Biochemist: The target is the bacterial iron-sulfur protein Ycf34.

Target sequence: MCICVDCRWVDRCQAYHAVERQHGVDHLSDVPDFEPRSPRIHVSVMDLPGGGAGIEWDVRACSSFTPDPGRWGRLRPGQAVPD

Starting binder: HSRERKRRKIEAMMELLRKRIEGGGGAEDFKALLDILEKIKAAFDADDERRLRKILLENMDEISKIGDRIPASDYDVLREFLAVLADIFGLEIH

Backbone model:
């Protein structure tokens, strides 16, 4: 769960762009130009069926977070907000 | 000194990876983790927090892909690698 979907910077943020890549989610922008100062990154590690360790990366807090609730959905109307 | 302790952890993890690479199994993935740590070590020694953060962001996808394919016999190496990153970057691991 990434707080970035409700952040005004979501379509420009370099940290969220990296999260999009890791989760296999389409990028909001190909050229993110915003460098967040202190994204608080959370990593989840789980055993995968058949072997391997599933590693997921999320931003759970950020000193540059600027609330814009629902911003992701306004940028992609009709699409489900990524987890 | 906390900084010196962290430097020693990075160096120890790099040495562990070098030994596993010499052992043969999974060498390409361990070389990739070692390359990431070499970049981290250089940025850490330069006290370059912005560069450290960029290295993490640039490589989190590759780290996850390595995890997807790592055999159970190497989980200890992967978890130690992640523990070192958590210490450097203040990550939460579950």
């Amino acid at each position: 769960m990434c707080i970035c979907v409700d952040c005004r910077w979501v379509d420009r943020c370099q940290a969220y762009h990296a999260v999009e890549r890791q989760h296999g989610v389409d990028h909001l922008s190909d050229v993110p130009d915003f460098e967040p100062r202190s994204p608080r990154i959370h990593v989840s590690v789980m055993d995968l069926p058949g072997g391997g360790a599933g590693i997921e990366w999320d931003v759970r807090a950020c000193s540059s977070f600027t609330p814009d609730p629902g911003r992701w959905g306004r940028l992609r109307p009709g699409q489900a907000v990524p987890d | 000194h906390s900084r010196e302790r962290k430097r020693r952890k990075i160096e120890a993890m790099m040495e562990l990876l070098r030994k596993r690479i010499e052992g043969g199994g999974g060498a390409e993935d361990f070389k990739a983790l070692l390359d990431i740590l070499e970049k981290i070590k250089a940025a850490f020694d330069a006290d370059d927090e912005r560069r450290l953060r960029k290295i993490l962001l640039e490589n989190m996808d590759e780290i996850s892909k390595i995890g997807d394919r790592i055999p159970a016999s190497d989980y200890d190496v992967l978890r130690e690698f992640l523990a070192v990153l958590a210490d450097i970057f203040g990550l939460e691991i579950h």

Structural biologist: All structures and binding effects here are computed, and none has been tested experimentally.

Biochemist: What does E58->R do in the binder's third helix?

Structural biologist: It is predicted to leave binding about the same. Glutamate and arginine both only graze target R21, which may be why reversing the charge matters so little. The starting design remains the baseline.

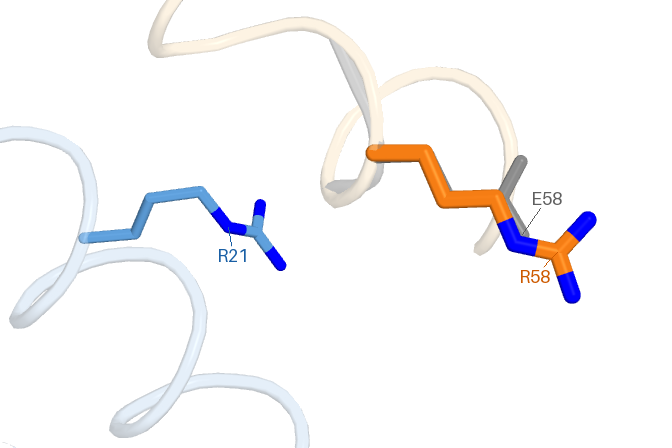
Binder E58->R beside target R21, with the old side chain gray, the new one orange and target residues blue. In every panel, a dashed line is a polar contact in that particular model; the discussion ignores those that don't recur across predictions.

Biochemist: And M60->F, in the same helix?

Structural biologist: Predicted binding hardly moves, so methionine stays. It nestles against target A18, I41 and W57, with a backbone hydrogen bond to W57. Phenylalanine preserves all that and also reaches Q22. This greasy patch seems to accept either large nonpolar residue.

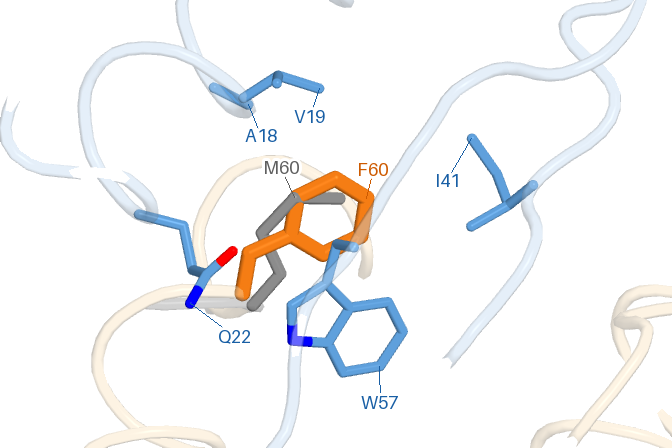
Binder M60->F with target A18, V19, Q22, I41 and W57.

Biochemist: How does R53->Y fare?

Structural biologist: No real change in binding is expected, and it is not kept. Arginine hydrogen-bonds to the backbone of target P36 and R37 and lies against P39. Tyrosine retains only the P39 contact, while binder L57 gains a backbone hydrogen bond to target R21. The arginine's bonds look dispensable, or else are compensated.

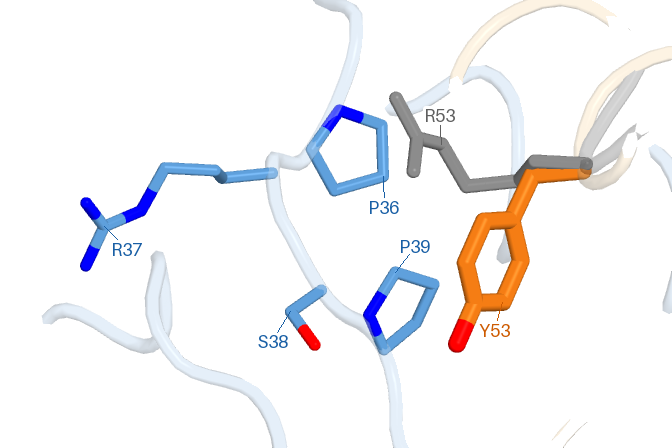
Binder R53->Y with target P36, R37, S38 and P39.

Biochemist: What about L57->M together with E92->M, in the binder's terminal strand?

Structural biologist: The pair is predicted to diminish binding and is dropped. Like leucine, M57 covers target A15 and A18, and it adds contact with I41 and a backbone hydrogen bond to R21. M92 keeps glutamate's contact with target H42 and backbone pairing with V43, extending that pairing to I41. Binder L91 leaves target V43, but the contacts offer no clear explanation, and neither mutation can be singled out.

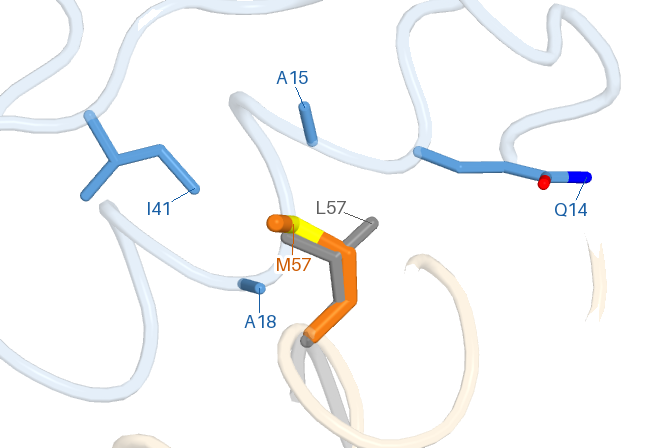
Binder L57->M with target Q14, A15, A18 and I41.

Biochemist: Suppose E58->D is combined with E92->L.

Structural biologist: Binding is predicted to hold roughly steady, so the baseline stands. Binder position 58 still just brushes target R21. L92, like glutamate, rests against target H42 and pairs with the V43 backbone, a bond that needs no particular side chain. Binder L91 again leaves V43, so that loss alone probably doesn't explain the previous mutant.

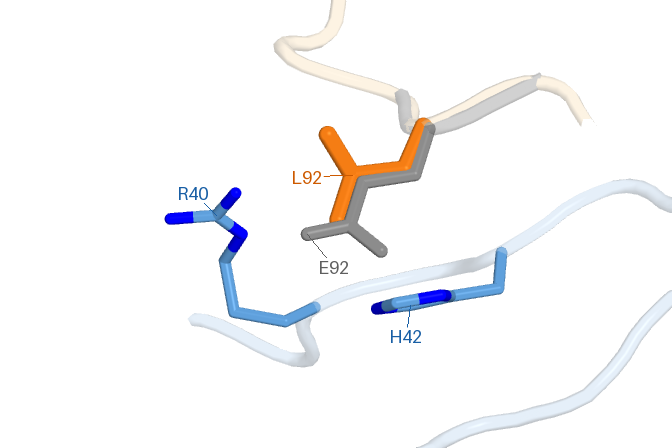
Binder E92->L with target R40 and H42.

Biochemist: What happens with I70->Q in a loop and L82->K in the fourth helix?

Structural biologist: Together they are predicted to diminish binding sharply, and both are discarded. In the baseline, binder I70 skims target G52 and A53, while L82 sits against I55. The mutant cannot be placed reliably, so its contacts are unknown. Burying lysine's charge beside isoleucine could be costly, but the glutamine may contribute too.

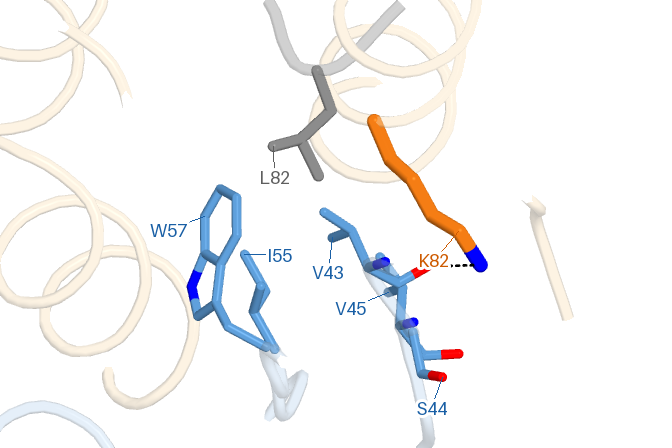
Binder L82->K with target V43, S44, V45, I55 and W57.

Biochemist: And L82->A alone?

Structural biologist: This is predicted to diminish binding, so leucine stays. The mutant's position on the target is again uncertain. Alanine is presumably too short to replace leucine against target I55, suggesting that nonpolar bulk matters here.

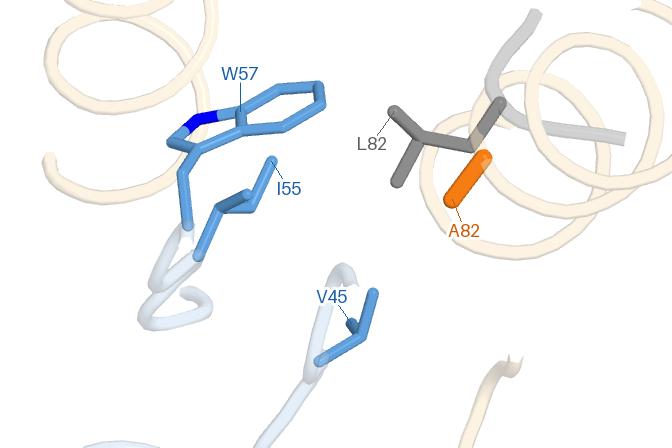
Binder L82->A with target V45, I55 and W57.

Biochemist: What comes of Y75->I, also in the fourth helix?

Structural biologist: It is predicted to boost binding and becomes the baseline. Tyrosine lies against target G52 and hydrogen-bonds to its backbone. Isoleucine trades those interactions for contact with A53, and binder L91 loses target V43. A compact nonpolar group may fit these small residues better, even without the hydrogen bond.

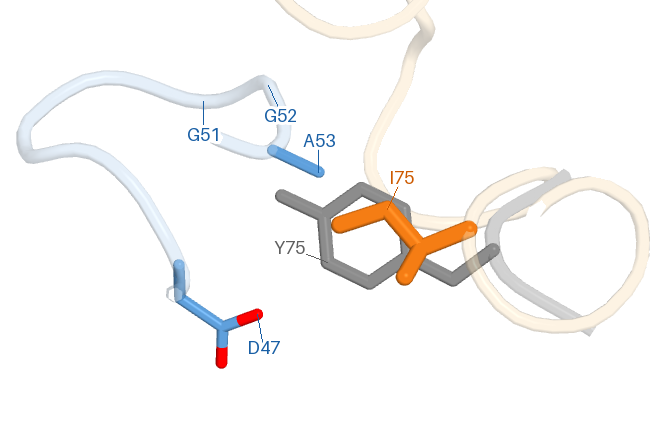
Binder Y75->I with target D47, G51, G52 and A53.

Biochemist: How does D68->Y, in the third helix, compare with that baseline?

Structural biologist: Predicted binding is essentially level, and aspartate stays. It only skirts target L48 and the G51 to G54 stretch, whereas tyrosine leans on L48 and forms a backbone hydrogen bond with A53. Binder R79 also bonds to the target's V45 backbone, but binder I75 loses A53. The gains and the loss may cancel.

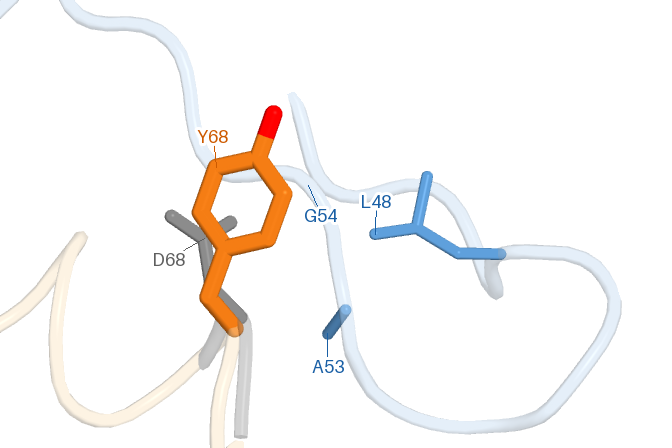
Binder D68->Y with target L48, A53 and G54.

Biochemist: And its neighbor, G67->W?

Structural biologist: That mutation is predicted to diminish binding and is set aside. Glycine makes a backbone hydrogen bond with target A53, which tryptophan replaces with packing against A53, G54 and I55. Some nonpolar contacts appear elsewhere, but binder S64 loses its bond to the target's I55 backbone, L78 leaves I55, and R79 leaves V45. The bulky ring probably obstructs a close backbone approach.

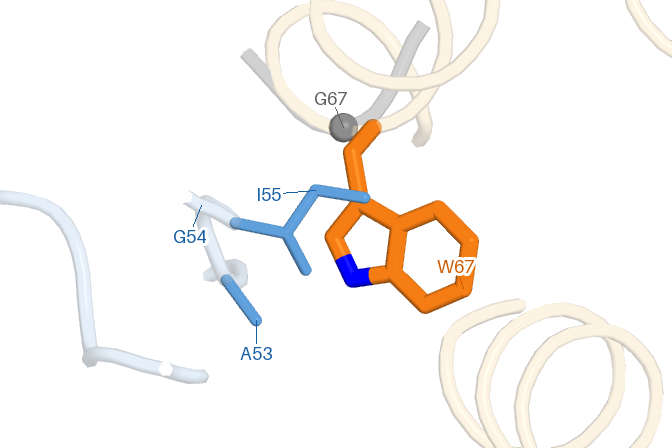
Binder G67->W with target A53, G54 and I55.

Biochemist: What about L57->N with the loop mutation G90->D?

Structural biologist: This combination is predicted to diminish binding greatly, so the baseline is unchanged. N57 keeps target A18 and gains a backbone hydrogen bond to R21, but loses A15. Binder position 90 scarcely meets target R40 either way. Binder K54's salt bridge to target E35 disappears, as do hydrogen bonds from binder R53 to R37 and M60 to W57. The disruption centers on the third helix, though this mutant cannot separate the two mutations.

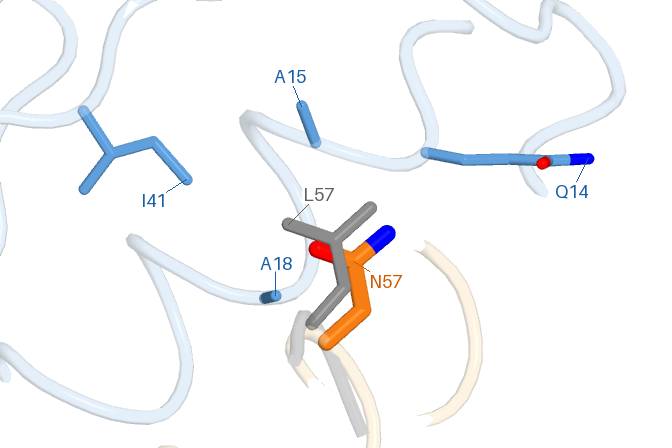
Binder L57->N with target Q14, A15, A18 and I41.

Biochemist: And S64->D paired with L82->F?

Structural biologist: They are predicted to diminish binding severely, and neither is kept. Aspartate retains serine's hydrogen bonds to target Q22 and W57 but loses the one to the I55 backbone, plausibly because a carboxylate cannot donate as a hydroxyl does. F82 extends leucine's contacts from target I55 and W57 to V43 and V45. Meanwhile, binder M60 loses its bond to W57, and D61 leaves Q22. Buried charge, crowding or both could be responsible.

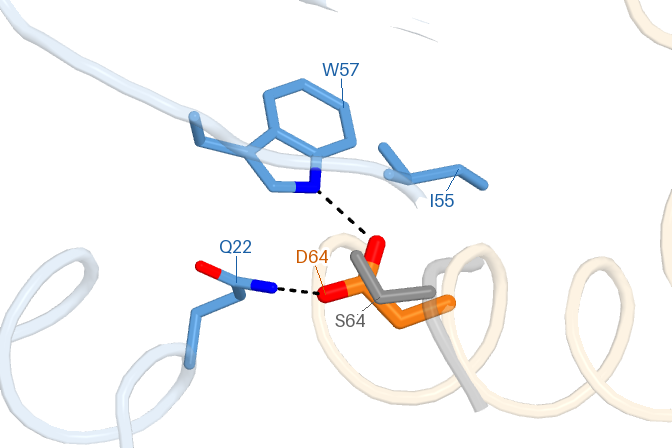
Binder S64->D with target Q22, I55 and W57.

Biochemist: What does H94->N do at the binder's very end?

Structural biologist: It is predicted to boost binding and joins Y75->I in the baseline. Asparagine gives up histidine's packing against target H42 but keeps the hydrogen bond to it, along with backbone pairing to V43 and V45. Binder I93 now touches target V45, and binder S64 touches I55. Perhaps the smaller residue lets the strands settle together more snugly.

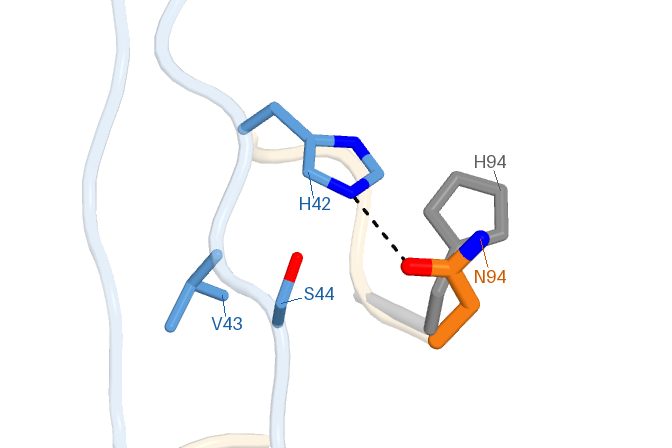
Binder H94->N with target H42, V43 and S44.

Biochemist: What about L57->N by itself on this baseline?

Structural biologist: Even alone, it is predicted to diminish binding sharply, so leucine remains. Asparagine again loses target A15, keeping A18 and gaining the backbone bond to R21. Binder R53 and K54 again lose their bonds to target R37 and E35, and binder M60 leaves I41. A short polar amide seems a poor cover for these alanines, and could account for the earlier result without G90->D.

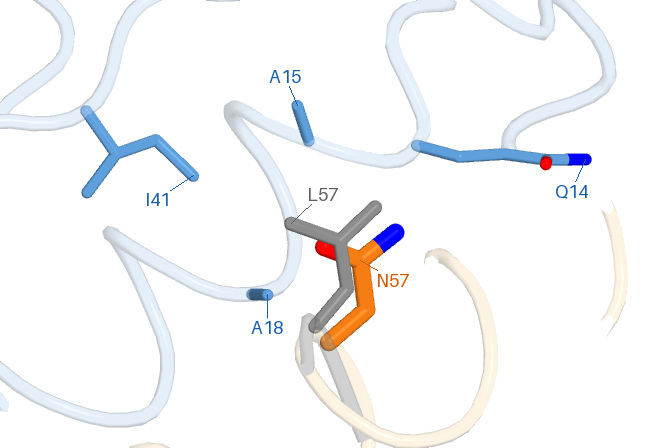
Binder L57->N with target Q14, A15, A18 and I41.

Biochemist: How do R79->H and L85->R fare in the fourth helix?

Structural biologist: The pair is predicted to diminish binding substantially and is dropped. In the baseline, binder R79 lies along target V45 and forms a salt bridge with D47, while L85 lightly touches W57. No dependable arrangement emerges for the mutant. Shorter, mostly neutral histidine would probably forfeit the bridge, and arginine might disturb nonpolar packing, but their effects cannot be separated.

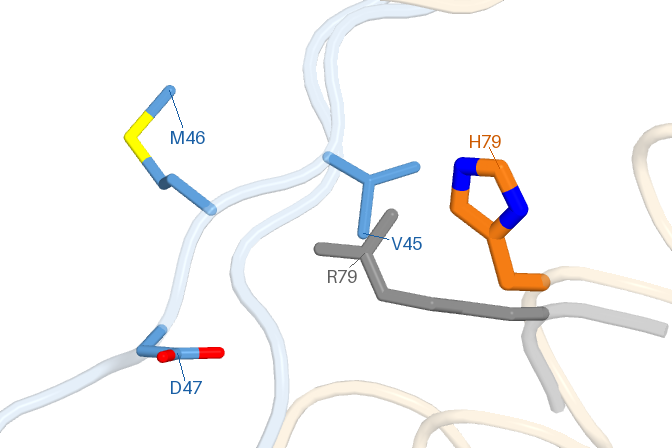
Binder R79->H with target V45, M46 and D47.

Biochemist: And D68->E with L78->A?

Structural biologist: Together they are predicted to boost binding, and both are kept. Glutamate reaches target L48 and makes a backbone hydrogen bond with A53, where aspartate only grazes them. A78 gives up leucine's contact with target I55, and binder I75 loses A53, but binder L82 gains V45 and L91 gains W57. Trimming position 78 may allow repacking. Tyrosine at 68 makes similar contacts with no predicted benefit, so the credit stays with the pair.

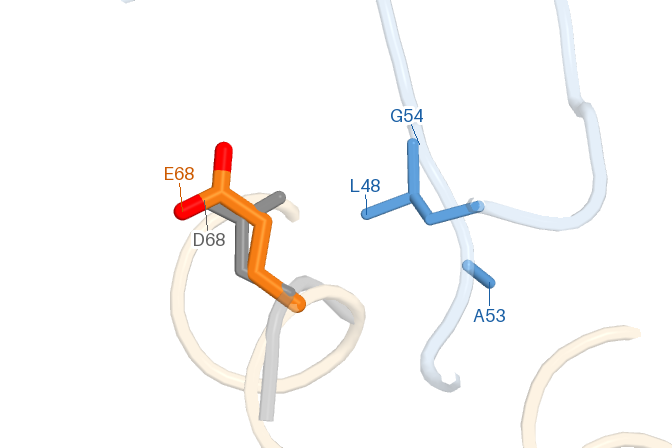
Binder D68->E with target L48, A53 and G54.

Biochemist: Which design is best overall?

Structural biologist: This last one, carrying D68->E, Y75->I, L78->A and H94->N. It is predicted to bind far better than the start, and its interface is modeled with confidence.

Final binder: HSRERKRRKIEAMMELLRKRIEGGGGAEDFKALLDILEKIKAAFDADDERRLRKILLENMDEISKIGERIPASDIDVAREFLAVLADIFGLEIN

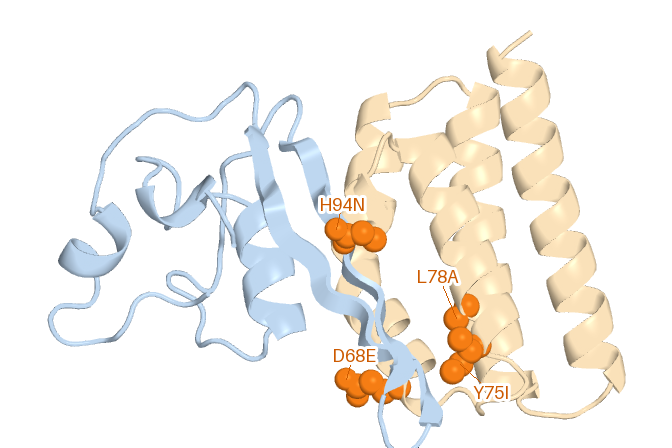
The final complex, with the target pale blue, the binder pale orange and side chains that differ from the start as orange spheres.

Biochemist: So what does this target want from a binder?

Structural biologist: The predictions favor nonpolar cover: binder L57 over target A15 and A18, methionine or phenylalanine at 60 against I41 and W57, and L82 against V45, I55 and W57. Beside target G52 and A53, they favor glycine at binder position 67 and isoleucine over tyrosine at 75, with E68 and A78 as a pair.

Binder residues 92 to 94 pair backbones with the target strand from I41 to V45, preferably ending in asparagine. The favored design also keeps S64's hydrogen bonds to target I55 and W57, and salt bridges from binder R50 and K54 to E35 and from R79 to D47, though none is tested in isolation. Binder positions 53 and 58 appear more forgiving.

The predictions argue against asparagine at 57, tryptophan at 67 and alanine at 82. New charges at 64, 82 or 85 also look risky, although that evidence comes only from double mutants.